The binder covers a largely nonpolar surface of 3-deoxy-D-manno-octulosonic acid transferase from Bradyrhizobium sp., formed by a helix, several strands and their adjoining loops.

The target sequence is MANTLPMALRVYRGLSSAAAPLAPALIRQRLKHGKEDPERTDERRGLSHDTRPLGPLVWIHGASVGEVLAAAALIERLRALNIRILLTSGTVTSAAIVAKRFPPDVIHQYVPYDTPRFVERFLDHWRPSLGLFIESDLWPNLILAGASRRVPMVVINGRMSPRPFPRWRRMSGTISALLGRFD

The starting binder, a 64-residue minibinder of three helices, is DEEQRKYFESLYKASKVLAEKFGLSLEQAVKIFVDAFQDQADEASDEDREYFLTMKEEFIKFVQ

This is the structural model for those sequences.
């Protein structure tokens, strides 16, 4: 698997892995500016406060408030079928909106910083049965870690725009190629 | 459109996983996405409504 990765991804993986010890300092700086949740900073390092529910689990990832809200219809349809959901996002604002918008049976966690150690720890805890990515910035280590664990992962548009975004178009093609290699 | 086809392939793959691992029929799993398109259409402006209804109908055709 690693021998078939593009050089840029191998370099990114190595540099991000080497940067992992700096995460506590980064978290402290971001706390000073109100950009991290003081009660949940361990989640950015891939640690989890909630117990994984028994049975199959759908993981839904949105980078921002807008991406999370765009998936609201899909989330409610899944919930109506009693499907357990882990919803990840990257900002304090998005976490607050999730808590307000969805009932507690939707589990929220901050997505870990994109280092191999943190994302692997996160996935080893949650072991999702299906990953759905909502037009988010696609983090290479997270995607690779999911693929190595044979997590089925697909990119969706939870709030479909009548005009595709350039970022969405690029991300969809790239992620489909990556996921196709491992599925 | 090539991008639309790849997107529908992704939704169909998600539907198959939902059926295989979550105790749904494939028909029930596909319906999750079909109904989500309808929900988006119901909440949208007039122009966006037609887009979501078109996507709904095209996804239904894709899975047949």
């Amino acid at each position: 698997m690693a021998n078939t990765l593009p050089m840029a991804l191998r370099v990114y993986r190595g540099l991000s892995s080497a940067a992992a010890p700096l995460a506590p300092a980064l978290i402290r700086q971001r706390l000073k500016h109100g950009k991290e949740d003081p009660e949940r900073t361990d989640e950015r390092r891939g640690l989890s406060h909630d117990t994984r529910p028994l049975g199959p689990l759908v993981w839904i990832h949105g980078a921002s408030v807008g991406e999370v809200l765009a998936a609201a219809a899909l989330i409610e349809r899944l919930r109506a079928l009693n499907i357990r959901i882990l919803l990840t996002s990257g900002t304090v604002t998005s976490a607050a909106i999730v808590a307000k918008r969805f009932p507690p049976d939707v589990i929220h966690q901050y997505v870990p910083y994109d280092t191999p150690r943190f994302v692997e720890r996160f996935l080893d805890h949650w072991r999702p049965s299906l990953g759905l990515f909502i037009e988010s910035d696609l983090w290479p280590n997270l995607i690779l870690a999911g693929a190595s664990r044979r997590v089925p992962m697909v990119v969706i548009n939870g709030r479909m725009s009548p005009r595709p975004f350039p970022r969405w178009r690029r991300m969809s093609g790239t992620i489909s190629a990556l996921l196709g290699r491992f599925d | 459109d090539e991008e639309q086809r790849k997107y529908f392939e992704s939704l169909y793959k998600a539907s198959k996983v939902l059926a295989e691992k979550f105790g749904l029929s494939l028909e029930q799993a596909v319906k999750i996405f079909v109904d989500a398109f309808q929900d988006q259409a119901d909440e949208a402006s007039d122009e966006d409504r037609e887009y979501f209804l078109t996507m709904k109908e095209e996804f239904i055709k894709f899975v047949q």

The binder's first helix lies along target Leu130, Val154 and Ile156, and the following loop reaches target Pro56 and Ile83. Its second helix meets the target helix bearing Leu74 and Arg77, and its third touches target Met160. All structures and binding outcomes here are predicted, and none are measured. Each variant carries replacements in the binder and is compared with the template, the best design so far.

The first variant changes Glu3 to Val and Asp39 to Pro. Glu3 has no steady contact, while Asp39 touches target Ala73 and forms a salt bridge with target Arg77. The modeled complex suggests that the pair loosens binding. Val3 reaches target Pro162 and Pro39 still touches Ala73, but the salt bridge is gone. That loss, or proline's disruption of the helix, may be responsible.

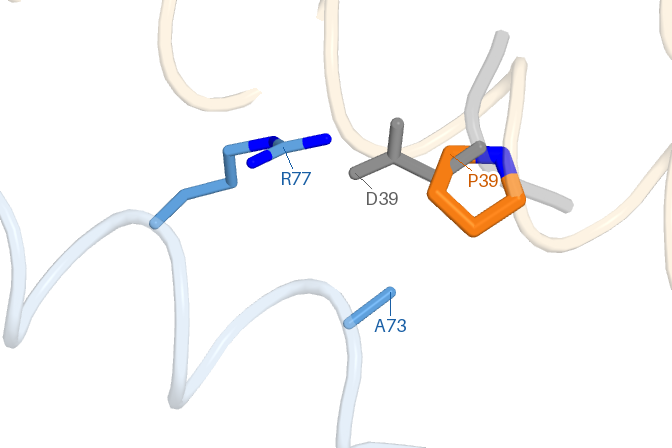
Asp39 to Pro beside target Ala73 and Arg77, with the old side chain gray, the new one orange and target residues blue. Here and below, any dashes link polar atoms that lie close in one sampled model; only those that persist from model to model count as bonds in the text.

The next combines Tyr7 to Gln, Ala14 to Phe, Phe37 to Ile and Tyr51 to Phe. Tyr7 lies against target Ile156, Asn157 and Met160, Ala14 against target Val154, and Tyr51 against target Met160; Phe37 has no steady partner. With these in place, the binder is predicted to roughly match the template. Gln7 keeps the same neighbors and hydrogen bonds to their stretch of backbone, Phe14 adds target Leu130 and Leu132, and Phe51 adds target Ser161 and Pro162. Broader contact brings no evident net gain.

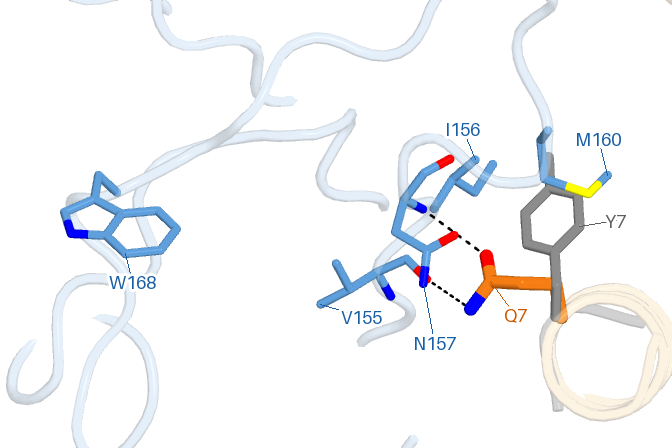
Tyr7 to Gln with target Val155, Ile156, Asn157 and Met160.

Leu18 to Asn and Phe22 to Tyr alter neighboring sites: Leu18 rests on target Leu130, and Phe22 on target Pro56, Leu57, Val58, Ile83 and Ser129. The model estimates that binding is greatly diminished. No reliable pose emerges, so new contacts cannot be assigned. Both replacements bring polar groups to a mostly nonpolar patch, where shedding their water would probably be costly.

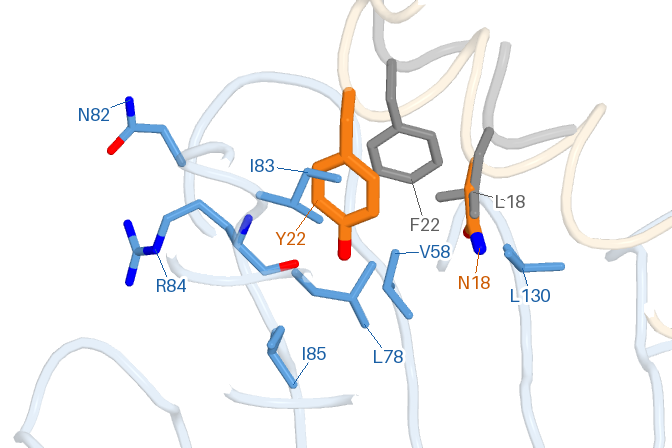
Phe22 to Tyr and Leu18 to Asn, overlaid on the earlier pose, near target Val58, Ile83 and Leu130.

Another variant joins Glu3 to Asn, Tyr7 to Glu, Lys21 to Asn and Asp48 to Val. Tyr7 hydrogen bonds to the backbone of target Asn157, Lys21 grazes target Pro56, Ser129 and Pro152, and the others lack steady contacts. The modeled complex suggests essentially unchanged binding. Glu7 touches only Asn157 and Asn21 only brushes Pro56, so the tyrosine ring appears dispensable.

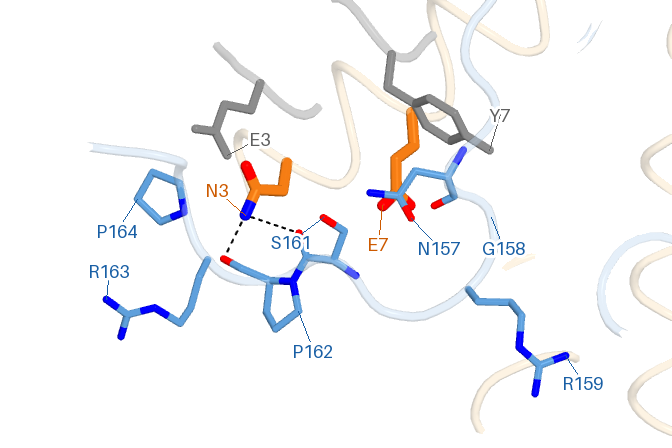
Tyr7 to Glu and Glu3 to Asn near target Asn157, Gly158 and Arg159.

Glu3 to Lys reverses a charge that has no steady partner, while Phe22 to Val removes the ring spanning target Pro56 to Val58, Ile83 and Ser129. This binder is predicted to outperform the template, and it becomes the new one. Val22 retains Pro56 and Ile83, and Lys3 remains unpaired. Elsewhere, binder Lys21 settles against Ser129, and binder Ser10 takes over from Tyr7 in bonding to the backbone of target Asn157. These adjustments may help, but neither replacement can be credited alone.

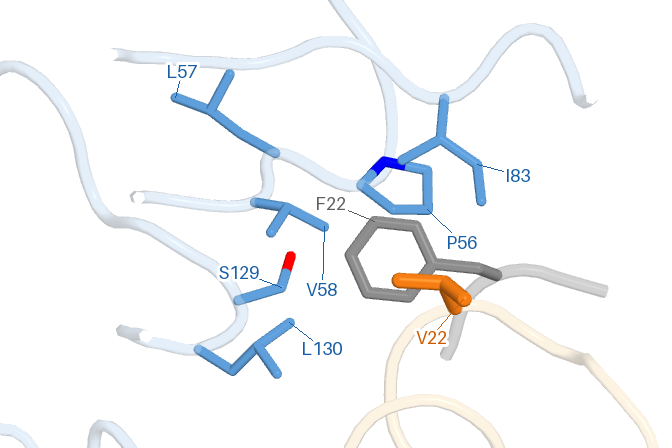
Phe22 to Val with target Pro56, Val58 and Ile83.

This template receives Tyr7 to Asn, Val17 to Ile, Val22 to Phe and Asp35 to Asn. Here Tyr7 lies along target Ile156 to Met160, Val17 touches target Leu130 and Pro152, Val22 touches target Pro56 and Ile83, and Asp35 pairs with target Arg77. The model estimates a boost in binding, and all four are carried forward. Asn7 hydrogen bonds to the backbone of target Asn157, while binder Ser10 switches to that of target Val155. Phe22 recovers its wider footprint, Ile17 offers more nonpolar bulk to the same partners, and Asn35 touches Arg77 without a salt bridge. Fuller packing and backbone bonding plausibly contribute together.

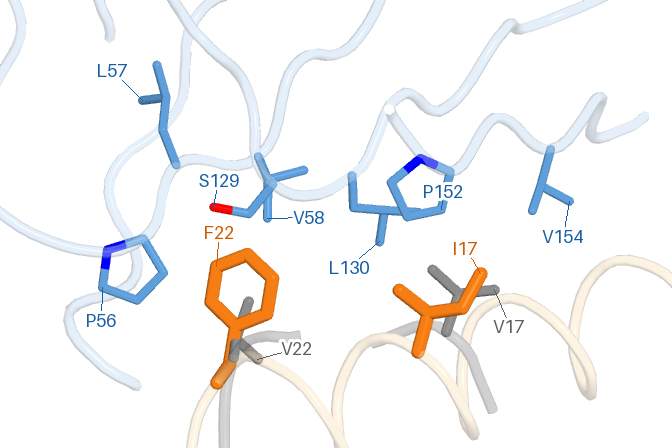
Val22 to Phe and Val17 to Ile with target Pro56, Val58, Leu130 and Pro152.

Lys3 to Gln, Leu18 to Gly, Ala36 to Arg and Ser45 to Arg follow. Only Leu18, on target Leu130, and Ala36, on target Ala73, have steady contacts. The modeled complex suggests much looser binding. Gly18 loses its contact, and although Arg36 hydrogen bonds to target Ala70 and Asn157, the pose shifts and binder Asn7 and Ser10 lose their bonds to the target backbone. A cavity at position 18 and crowding at 36 are both plausible causes.

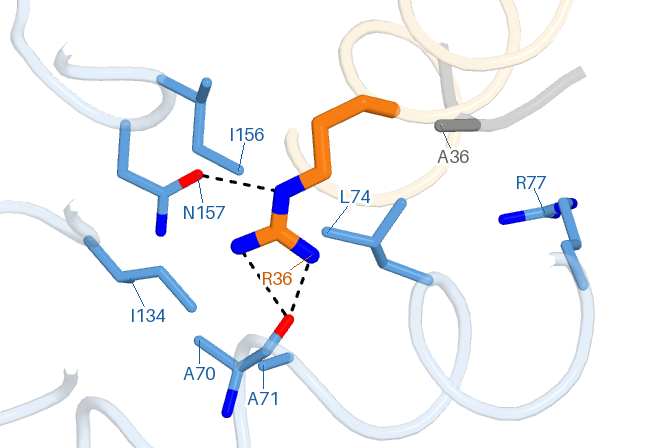
Ala36 to Arg with target Ala70, Leu74 and Asn157.

Lys3 to Glu accompanies Lys13 to Arg; Lys3 has no steady partner, and Lys13 lies on target Val154. Predicted binding is about level with the template's. Glu3 touches target Phe165 and pairs with target Arg169, while Arg13 bonds to the backbone of target Met153 and pairs with target Asp183. Such peripheral salt bridges may barely repay the water they displace.

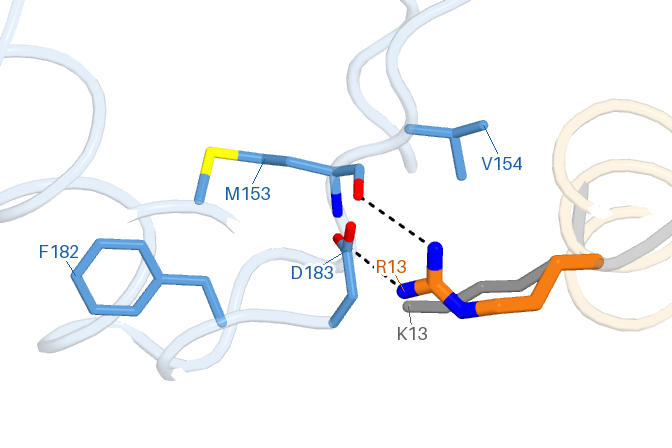
Lys13 to Arg near target Met153, Val154 and Asp183, with the old binder overlaid on the new pose.

Lys13 to Arg, on target Val154, is then combined with Ile32 to Val, at a site touching target Leu78 and Leu81. The model estimates little change in binding. Arg13 again bonds to target Met153, while the shorter Val32 keeps only Leu78. Either both effects are small or they cancel.

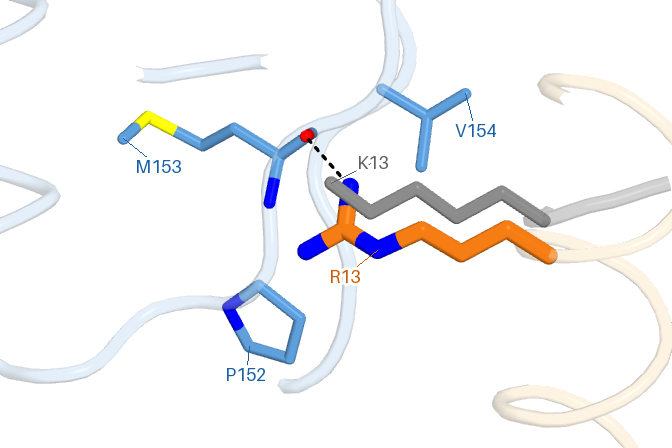
Lys13 to Arg with target Pro152, Met153 and Val154.

The next variant carries Ala14 to Pro, Phe22 to Trp, Asn35 to Asp and Glu47 to Lys. Ala14 brushes target Leu130, Leu132 and Val154, Phe22 covers the patch around target Val58, Asn35 touches target Arg77, and Glu47 has no steady contact. The modeled complex suggests looser binding. Trp22 keeps the same partners, Asp35 regains its salt bridge, and Pro14 presses on Leu132 and Val154. However, binder Asn7 and Ser10 lose their hydrogen bonds, perhaps because proline distorts their helix.

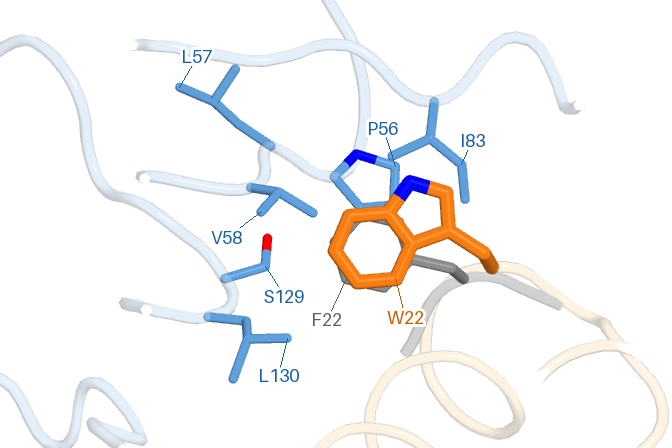
Phe22 to Trp with target Pro56, Val58, Ile83 and Ser129.

Asn35 to Asp and Ala36 to Glu place two acids where the template touches target Arg77 and Ala73, respectively. The binder is predicted to fall far below the template. Glu36 forms a salt bridge with Arg77, but binder Asn7 and Ser10 again lose their hold. Since the starting design accommodates Asp35, a long, charged side chain at position 36 is the likelier difficulty.

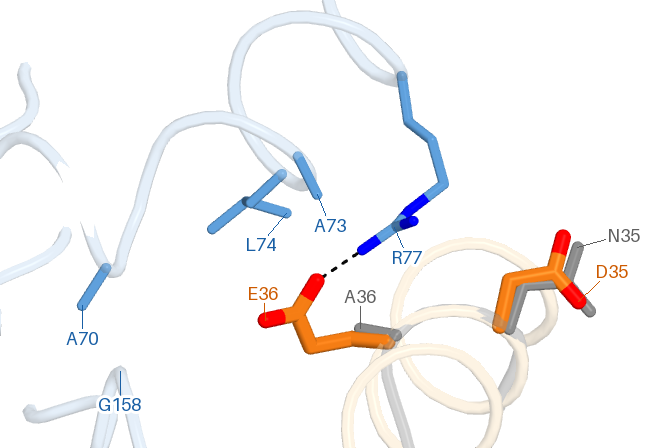
Ala36 to Glu and Asn35 to Asp near target Ala73, Leu74 and Arg77, with the old binder overlaid on the new pose.

Lys3 to Glu and Ser25 to Thr affect residues without steady target contacts. The model estimates about the same binding. Glu3 merely grazes target Asn157 and Thr25 gains no partner, suggesting that the charge at position 3 matters little.

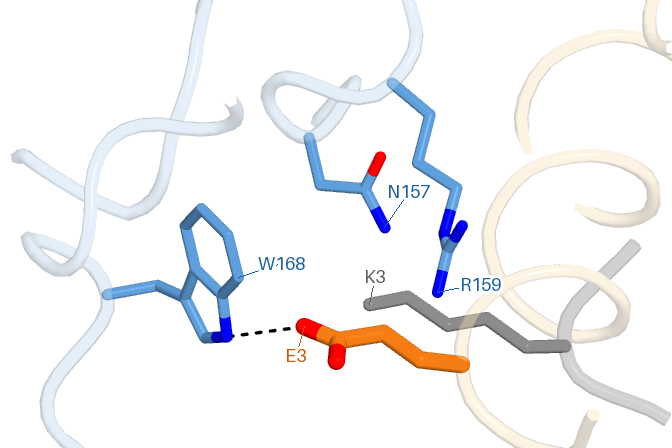
Lys3 to Glu near target Asn157, Arg159 and Trp168.

Lys13 to Arg, Ser25 to Thr, Ile32 to Val and Ala44 to Ser are tested together. Lys13 touches target Val154, Ile32 touches target Leu78 and Leu81, and the two loop residues lack steady contacts. The modeled complex suggests no appreciable change in binding. Arg13 bonds to target Met153 and Val32 gives up Leu81, as before, while the loop replacements make no lasting contact.

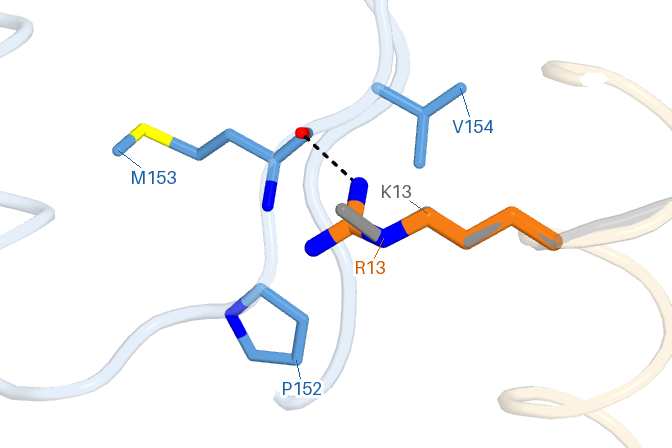
Lys13 to Arg near target Pro152, Met153 and Val154, with the old binder overlaid on the new pose.

Leu18 to Met and Phe22 to Asn revisit the contacts with target Leu130 and the patch around target Val58. This binder is predicted to underperform the template by a wide margin. Met18 still reaches Leu130, but Asn22 keeps only target Ile83, and binder Ser10 loses its hydrogen bond. Because valine is accommodated at position 22, polarity seems a likelier problem than size, though methionine may also fit poorly.

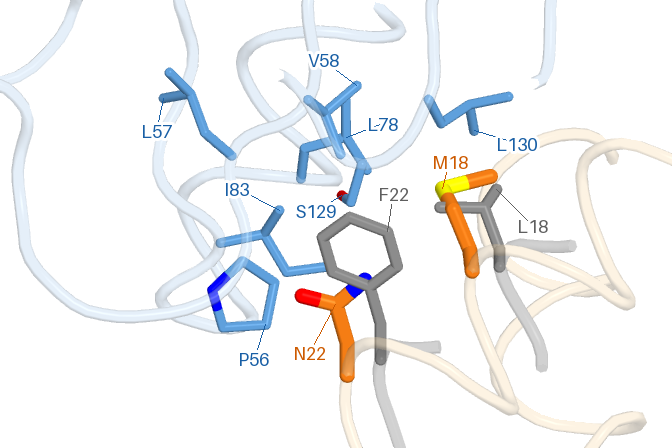
Phe22 to Asn and Leu18 to Met with target Pro56, Val58, Ile83 and Leu130.

Ile17 to Ala and Leu18 to Ile come with Phe37 to Gln and Glu47 to Ile. Ile17 and Leu18 share target Leu130, Ile17 also meets target Pro152, Phe37 now rests on target Met160, and Glu47 lacks a partner. The model estimates sharply diminished binding. Ala17 and Ile18 still touch Leu130, but the Pro152 and Met160 contacts vanish and the pose shifts. Reduced and reshaped nonpolar packing probably unseats the binder.

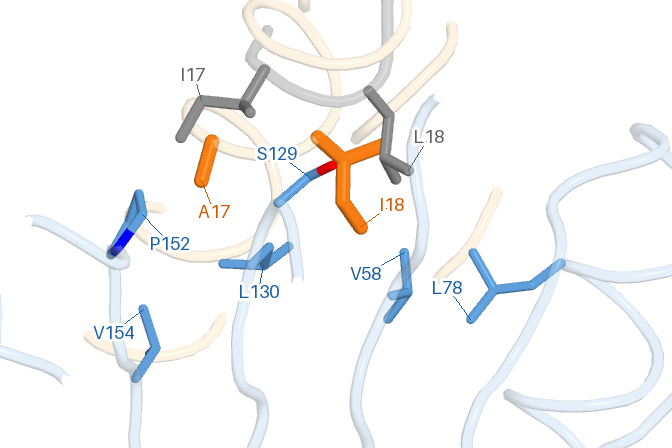
Leu18 to Ile and Ile17 to Ala with target Leu130, Pro152 and Val154.

A further variant combines Ser10 to Ala, Leu18 to Phe, Leu24 to Asn and Phe37 to His. Ser10 bonds to the backbone of target Val155, Leu18 touches target Leu130, Leu24 skims target Leu81 and Ile83, and Phe37 touches target Met160. Modeling suggests far looser binding and yields no dependable pose. The missing hydroxyl, the bulkier ring at position 18 and the added polarity could each contribute.

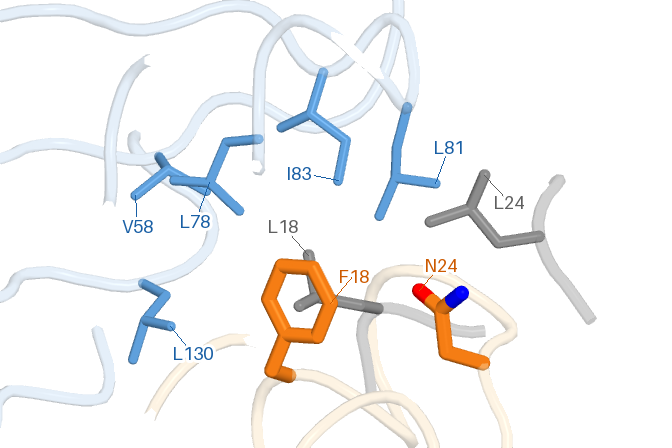
Leu18 to Phe and Leu24 to Asn near target Leu78, Leu81, Ile83 and Leu130.

The best design overall carries Glu3 to Lys, Tyr7 to Asn, Val17 to Ile and Asp35 to Asn, with Phe22 restored. It has a confidently modeled interface and is predicted to bind better than the starting design.

Its sequence is DEKQRKNFESLYKASKILAEKFGLSLEQAVKIFVNAFQDQADEASDEDREYFLTMKEEFIKFVQ

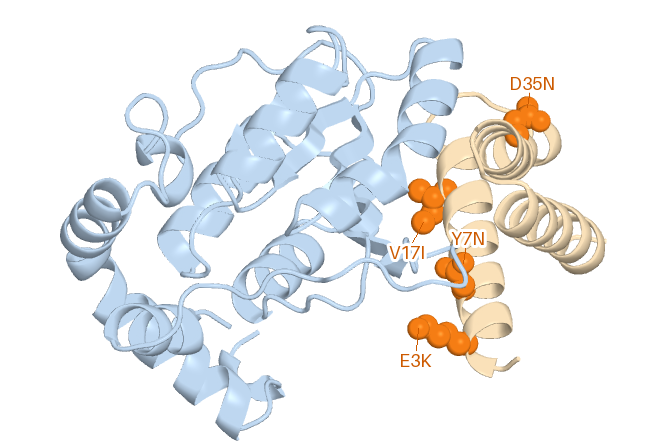
The final complex, with the target pale blue, the binder pale orange and side chains that differ from the start as orange spheres.

For this target, the predictions favor a nonpolar cluster of binder Ile17, Leu18 and Phe22 over target Leu130, Pro152 and the patch around Val58. Every variant that replaces Leu18 fares far worse, although each carries other replacements too. Position 22 accepts valine or phenylalanine, whereas variants with tyrosine, tryptophan or asparagine there fall behind. Small polar side chains at binder positions 7 and 10 suit the exposed backbone of target Asn157 and Val155.

Against the target helix, the models favor nonpolar binder residues at 32 and 33, a small Ala36, and Asn35 and Asp39 beside target Arg77. Aromatic residues at binder positions 37 and 51 cover target Met160. Extra peripheral salt bridges offer no clear predicted benefit. The predictions argue against prolines within the contacting helices, long charged side chains at position 36, and polar groups or cavities in the nonpolar cluster.